Q: The target is a bacterial transcription factor of the ArsR/SmtB family, or possibly one domain of it: MRQPESVLQVGGDTDIAMIGSLVADPGRCRILLALKDGRALPAGRLATEAGVSPATASSHLGKLTEAGLLAVEARGRHRYYRLAAPAVARLIEALQQLAPTLPIGSLRQER

The starting design is a 77-residue minibinder: DLKKKYRKVFKKELKEFIKEAKKNPKKKRETKTIPVPELKDPENPDYTYFYTIEFYIDPKTGKPYYTESLWYIEPEV

This is the structural model for those sequences.
């Protein structure tokens, strides 16, 4: 018997559904968007950028880092989060190309 | 471009990582980061750029691979 049963079980396949569930959360998605284009930010700035509490941001950052989507860079006494690899940036860009346009909060209120 | 330039710099470090990973089965990854002071954004001259390469050993095949990232931080105020 040489045929595998399913794609998800053959040869120790990656769990893309786990990655998908991580990016589905709006707060985690906003964190990822804030870090695209090579931007690295500390946790407090990411909480502000994502519109979530510091505790929620800390939880999101932990999950994203454990899954390998973010990396932490210690520079002096500061910890900066960045996208872990270019593949993460490509994932975000593909999602943006498929997703409907979101309202720009501060720009919507320029009047 | 800059990624190609710094990839050559890290070739020696990749060889060292592979050598160490063969000696120590627990050595699965290593990250090297260097600043890139020659990279300037004229519109954001205070950004500080870094180049990172991360080395891995695929746990299923035992083969080495790497990823690379160009990233930056904004100045602290």
């Amino acid at each position: 018997m040489r045929q595998p049963e399913s794609v998800l079980q053959v040869g120790g396949d990656t769990d893309i559904a786990m990655i998908g569930s991580l990016v589905a959360d709006p707060g985690r998605c906003r964190i990822l968007l804030a870090l695209k284009d090579g931007r690295a930010l500390p946790a407090g700035r990411l909480a502000t950028e994502a519109g979530v509490s510091p505790a929620t941001a800390s939880s999101h950052l932990g999950k994203l880092t454990e899954a390998g989507l973010l990396a932490v860079e210690a520079r002096g006494r500061h910890r900066y989060y960045r996208l872990a690899a270019p593949a993460v940036a490509r994932l975000i860009e593909a999602l943006q190309q498929l997703a409907p346009t979101l309202p720009i909060g501060s720009l919507r209120q320029e009047r | 471009d800059l990624k190609k330039k710094y990839r050559k710099v890290f070739k020696k470090e990749l060889k060292e990582f592979i050598k160490e990973a063969k000696k120590n089965p627990k050595k699965k990854r290593e990250t090297k980061t260097i600043p890139v002071p020659e990279l300037k954004d004229p519109e954001n001259p205070d950004y500080t750029y870094f180049y990172t390469i991360e080395f891995y050993i695929d746990p299923k095949t035992g083969k080495p691979y790497y990823t690379e990232s160009l990233w930056y931080i904004e100045p602290e105020v």

Where does it sit?

A: Its third strand pairs with the target's backbone at Gly38 and Ala40, near target Arg39, Arg45, Arg75 and Arg82. Every structure and binding outcome here is computed, not measured.

Q: The first trial is Thr67Val, in the binder's third strand, where threonine rests against target Ala85. How does it fare against the starting design?

A: About equally, by prediction. Valine keeps that contact while the binder shifts, so losing the hydroxyl seems to matter little here. The edit is set aside.

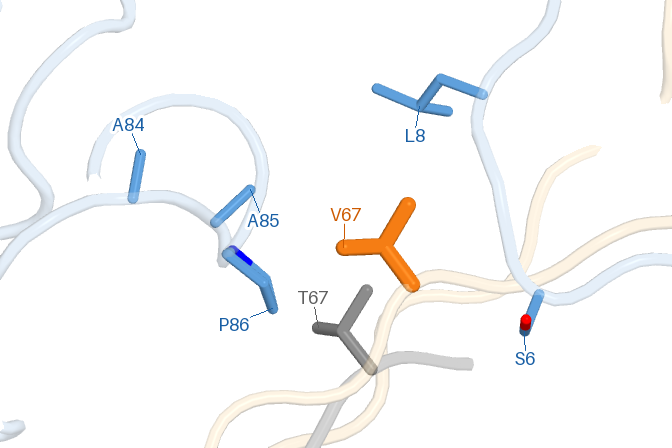
Thr67Val, with the old side chain gray, the new one orange and target residues, including Ala85 and Pro86, blue. Only one of the repeated predictions is pictured each time, with dashes for its possible hydrogen bonds; only those that persist from model to model count as bonds in the text.

Q: Val36Ile changes a loop residue with no lasting target contact. What is its effect on affinity?

A: No discernible effect is predicted, and it isn't kept. The pose moves, but the larger isoleucine finds no steady partner either.

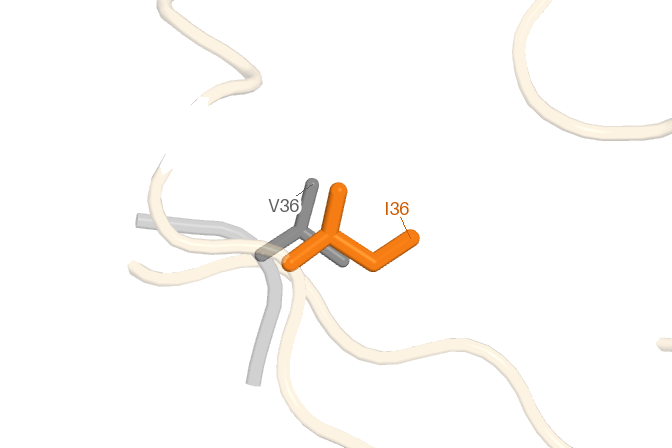
Val36Ile, with no target residue close enough to draw.

Q: Glu30Met/Glu54Asp/Pro59Lys alters the first strand, second strand and a loop, at positions without stable target contacts. Is it worth pursuing?

A: Not for binding, which is predicted to be unchanged. In a shifted pose, Asp54 forms a salt bridge with target Arg82, Lys59 grazes target Glu5, and binder Thr33 hydrogen-bonds to target Glu73. New contacts don't guarantee a gain.

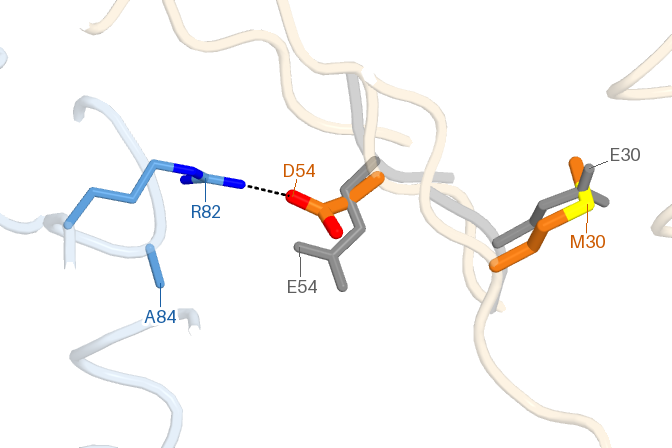
Glu54Asp and Glu30Met, with target Arg82 and Ala84.

Q: Phe50Tyr/Ile73Phe/Glu76Thr replaces a phenylalanine against target Arg75, an isoleucine against target Tyr80, and a glutamate hydrogen-bonded to target His78 and Tyr80. Where does it land relative to the best design so far?

A: Far below it in predicted binding, with no reliable placement. Added bulk or lost hydrogen bonds could be responsible.

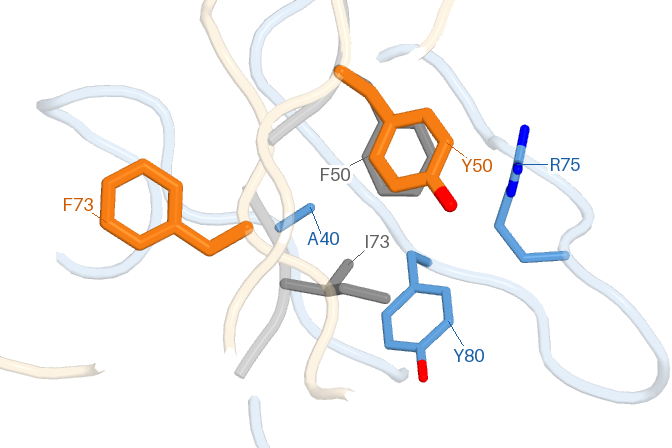
Ile73Phe and Phe50Tyr laid onto the earlier pose, with target Ala40, Arg75 and Tyr80.

Q: Does Pro59Lys alone, replacing a loop proline with no steady partner on the target, leave binding unchanged?

A: Yes, as modelled. Lysine makes no lasting contact either, and the starting design stays.

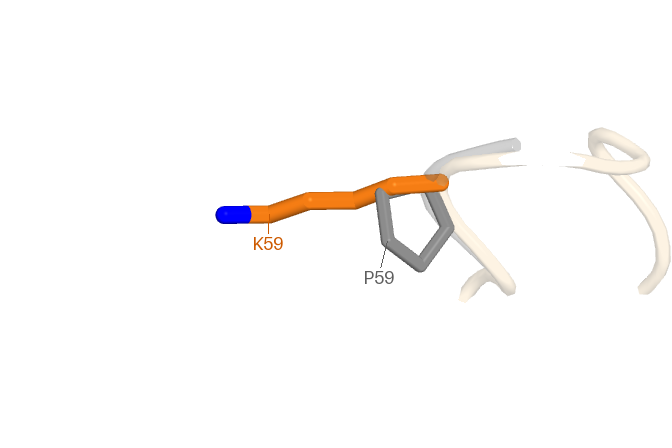
Pro59Lys, with the old binder laid onto the new pose and no target residue nearby.

Q: Lys3Leu/Glu54Asp/Thr67Val combines a first-helix edit with two earlier ones. Of the old residues, only Thr67 steadily touches the target, at its Ala85. What happens to the strength of the complex?

A: It is predicted to increase, making this the best design so far. Val67 lies against target Ala85, Asp54 brushes target Arg82 and Ala84, and Leu3 has no stable contact. Since Thr67Val alone is neutral, the combination seems to matter.

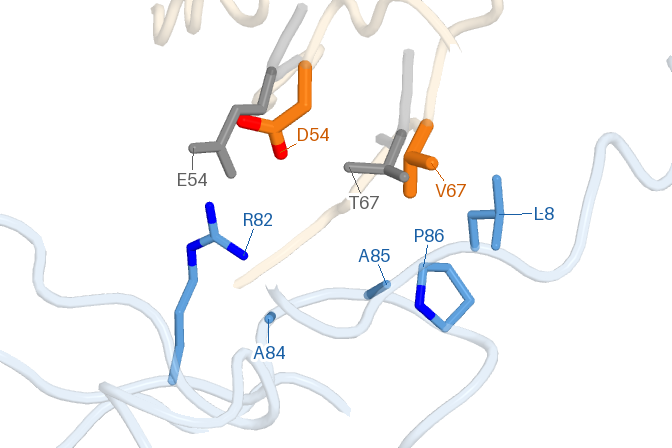
Thr67Val and Glu54Asp, with target Arg82, Ala84 and Ala85.

Q: Next is Tyr65Val/Leu70Gln/Tyr72Phe/Glu74Phe. In the third strand, Tyr65 meets target Glu5, Leu70 skims target Gly38, and Tyr72 makes the backbone pairing. Beyond it, Glu74 forms salt bridges with target Arg39 and Arg45. How does this fare?

A: Far worse in the prediction, with no dependable pose. Phenylalanine can still pair through its backbone at 72 but cannot form salt bridges at 74, making the lost charge one plausible cause.

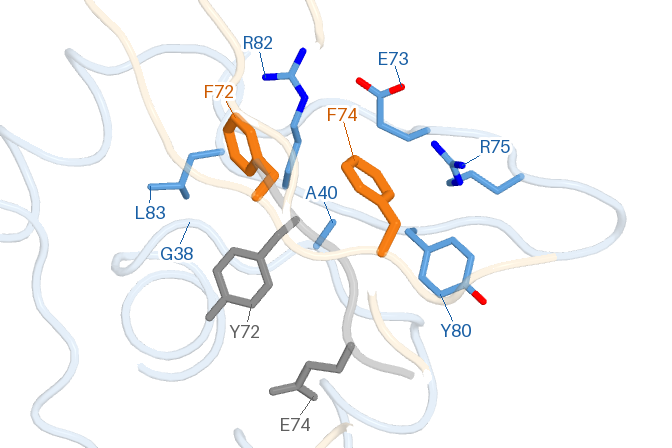
Tyr72Phe and Glu74Phe, with target Gly38, Ala40 and Tyr80.

Q: Val67Thr reverts the valine lying against target Ala85. How does affinity respond?

A: Predicted affinity decreases, so valine stays. The binder shifts and threonine has no steady contact. A nonpolar side chain apparently suits this spot once Leu3 and Asp54 are present, though it offers no advantage in the starting design.

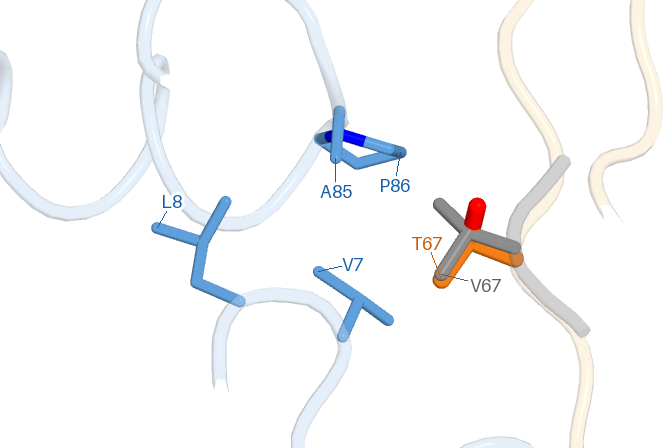
Val67Thr, with target Leu8, Ala85 and Pro86.

Q: Trp71Tyr/Tyr72Met/Ile73Thr/Glu76Asp replaces the tryptophan spanning target Gly38, Ala40, Glu73, Arg75 and Arg82, the backbone-pairing tyrosine, and the residues meeting target Tyr80 and His78. Is it worth pursuing?

A: No, it is expected to bind far worse, and no convincing pose emerges. The smaller side chains may leave the central surface poorly covered, though no single edit can be blamed.

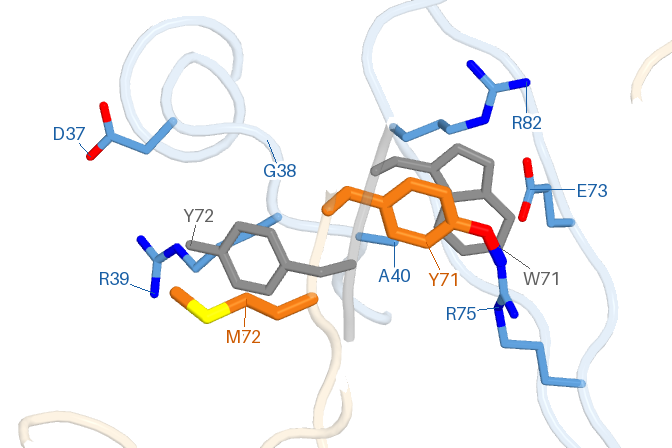
Trp71Tyr and Tyr72Met, with target Gly38, Ala40, Glu73 and Arg82.

Q: In Ser69Thr/Leu70Pro/Tyr72Pro/Glu76Ile, the old serine lightly touches target Arg82 and Ala84 through Pro86. The others supply the graze on target Gly38, the backbone pairing and a hydrogen bond to target His78. Where does this land?

A: Far below the best design so far, by computation, and its placement is uncertain. Proline lacks a backbone amide hydrogen and fits strands poorly, so the pairing probably suffers.

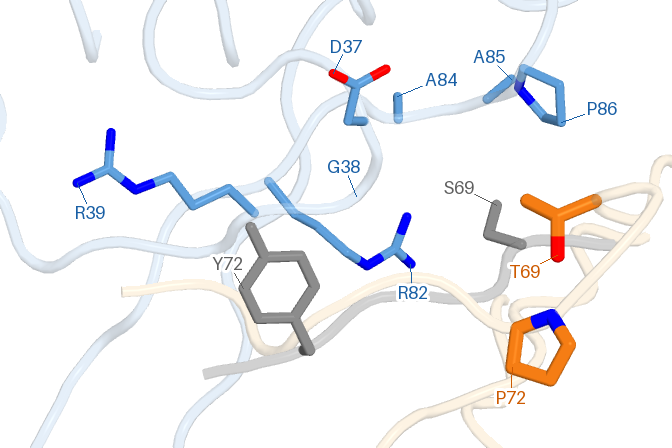
Tyr72Pro and Ser69Thr laid onto the earlier pose, with target Gly38, Arg39 and Arg82.

Q: Thr33Lys/Thr52Gln/Tyr66Arg/Glu76Ser spans all three strands and the tail. Thr33 brushes target Glu73 and Arg75, Thr52 rests on target Arg82, Tyr66 grazes target Arg2 and Glu5, and Glu76 bonds to target His78. Is binding unchanged?

A: No, predicted binding drops sharply, without a trustworthy pose. Making the binder more positive near an arginine-rich surface may cause repulsion.

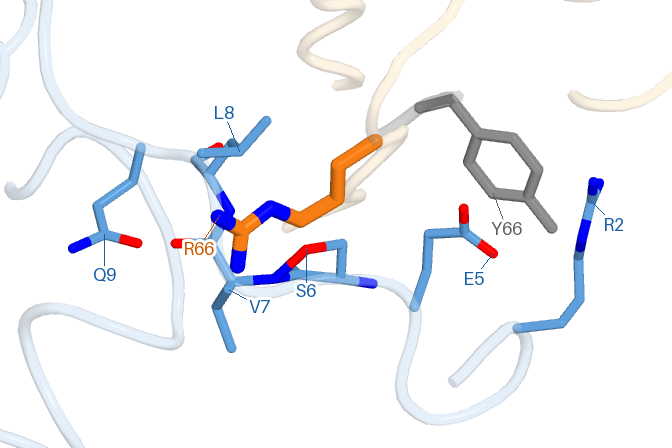
Tyr66Arg laid onto the earlier pose, with target Arg2 and Glu5 through Gln9.

Q: Glu68Trp replaces a third-strand glutamate that only just reaches target Pro86. What does it do to the complex?

A: It greatly weakens the modelled complex, leaving no reliable pose. So faint a contact doesn't explain that; perhaps the bulky ring or lost charge disturbs the binder's own sheet.

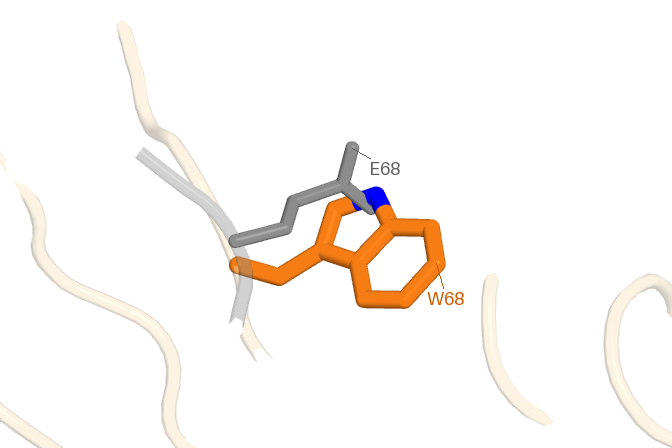
Glu68Trp, with no target residue within drawing range.

Q: Val9Lys/Arg29His/Thr52Ser/Pro59Lys edits the first helix, two strands and a loop. Only Thr52 has a steady partner, target Arg82. How does this variant fare?

A: Better, by prediction, and all four edits carry forward. Ser52 hydrogen-bonds to target Glu73, as does binder Thr33, which also packs against it. Hydroxyls suit a carboxylate and may explain the gain, but the serine's share isn't isolated.

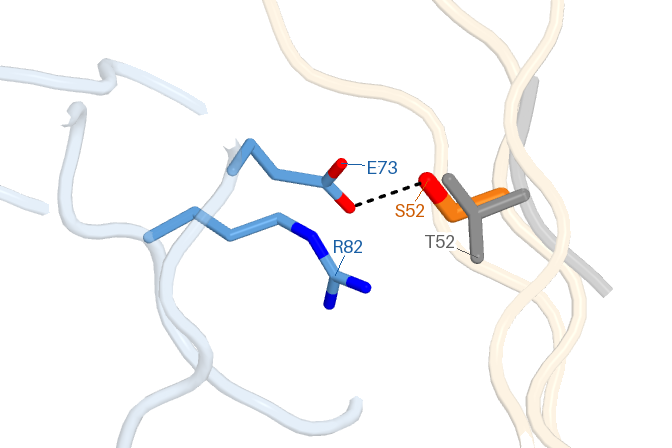
Thr52Ser, with target Glu73 and Arg82.

Q: Consider Ser52Asp/Asp54Pro/Lys60Ser/Pro64Val. Ser52 bonds to target Glu73, Asp54 now forms a salt bridge with target Arg82, Lys60 skims target Gly12 and Asp13, and Pro64 grazes target Met1. What is the effect on affinity?

A: Computed affinity falls steeply, and the binder has no clear placement. Aspartate at 52 may repel target Glu73, while proline at 54 removes the bridging charge and may distort the second strand.

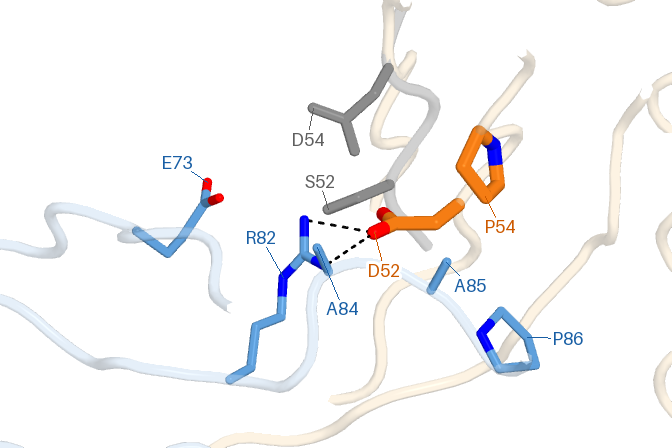
Ser52Asp and Asp54Pro, with target Glu73, Arg82 and Ala84.

Q: Phe55Arg changes a second-strand residue without a lasting target contact. Is it worth pursuing?

A: Yes, it is predicted to bind better and becomes the best design so far. Arg55 has no steady contact either, but binder Tyr56 now packs against target Ala84 and hydrogen-bonds to its backbone, and binder Lys59 bonds to the backbone of target Glu66. Binder Ser52 loses its bond to target Glu73, and Trp71 its contact with target Arg75. The benefit seems indirect, perhaps through the sheet settling differently.

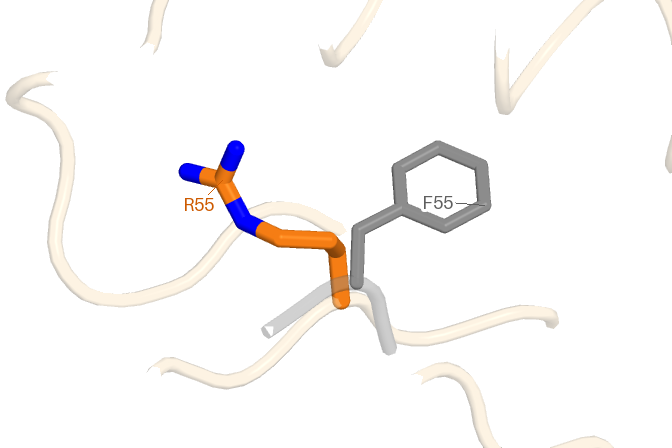
Phe55Arg, with no target residue near enough to show.

Q: In Phe50Ser/Lys59Tyr/Tyr66Trp/Val67Met, Phe50 starts against target Arg75 and Val67 against target Ala85. Lys59 holds target Glu66 by a hydrogen bond and a salt bridge, while Tyr66 has no stable partner. Where does this land?

A: Far below the best design so far in predicted binding. The pose shifts: Ser50 hydrogen-bonds to target Arg75 and Tyr59 to target Asp15, Trp66 brushes target Arg2, and Met67 rests on target Ala85. Binder Ser52 regains target Glu73 and Ile73 meets target Arg75, but Tyr56 loses its bond to target Ala84. The new contacts apparently cannot replace the aromatic packing, salt bridge and backbone bonds.

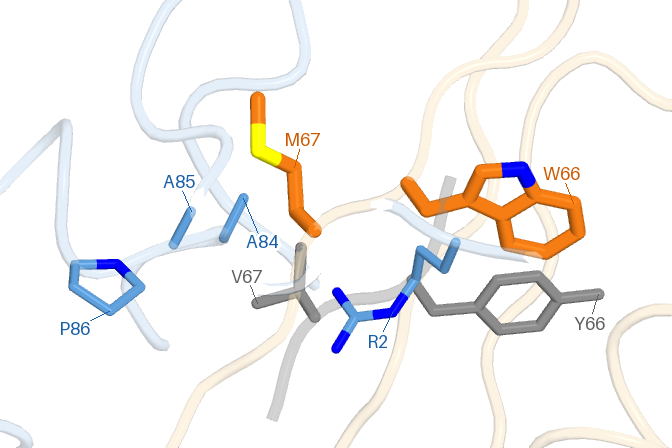
Val67Met and Tyr66Trp, with target Arg2, Ala84 and Ala85.

Q: Which design is best overall?

A: The one carrying Lys3Leu/Val9Lys/Arg29His/Thr52Ser/Glu54Asp/Phe55Arg/Pro59Lys/Thr67Val. It has a confidently modelled interface and is predicted to bind far better than the start: DLLKKYRKKFKKELKEFIKEAKKNPKKKHETKTIPVPELKDPENPDYTYFYSIDRYIDKKTGKPYYVESLWYIEPEV

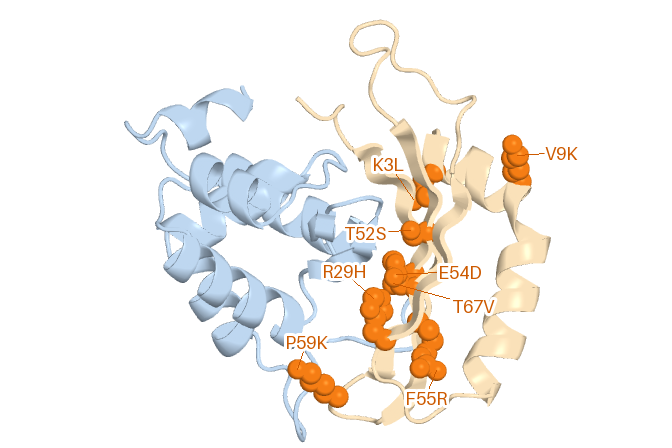
The final complex, with the target pale blue, the binder pale orange and side chains that differ from the start as orange spheres.

Q: What does this target want from a binder?

A: The predictions favor an intact strand pairing binder Tyr72 with the backbone of target Gly38 and Ala40. Around it they favor aromatic and nonpolar packing: Trp71 across target Ala40, Glu73 and Arg82, Phe50 on target Arg75, Ile73 on target Tyr80, and Val67 on target Ala85.

They also favor acids facing the arginines, with binder Asp54 at target Arg82 and binder Glu74 at target Arg39 and Arg45, while binder Glu76 rests on target His78. Hydrogen-bond donors complete the interface: binder Thr33 reaches target Glu73, and binder Tyr56, Lys59 and Lys60 reach the target's backbone at Ala84, Glu66 and Gly11 respectively. Even positions without contacts, such as 55, can matter.

The predictions argue against tryptophan at 68. Less certainly, because those edits come in groups, they also disfavor new prolines in the contacting strands, an acid facing target Glu73, added positive charge near the target's arginines, and shrinking the central aromatic side chains.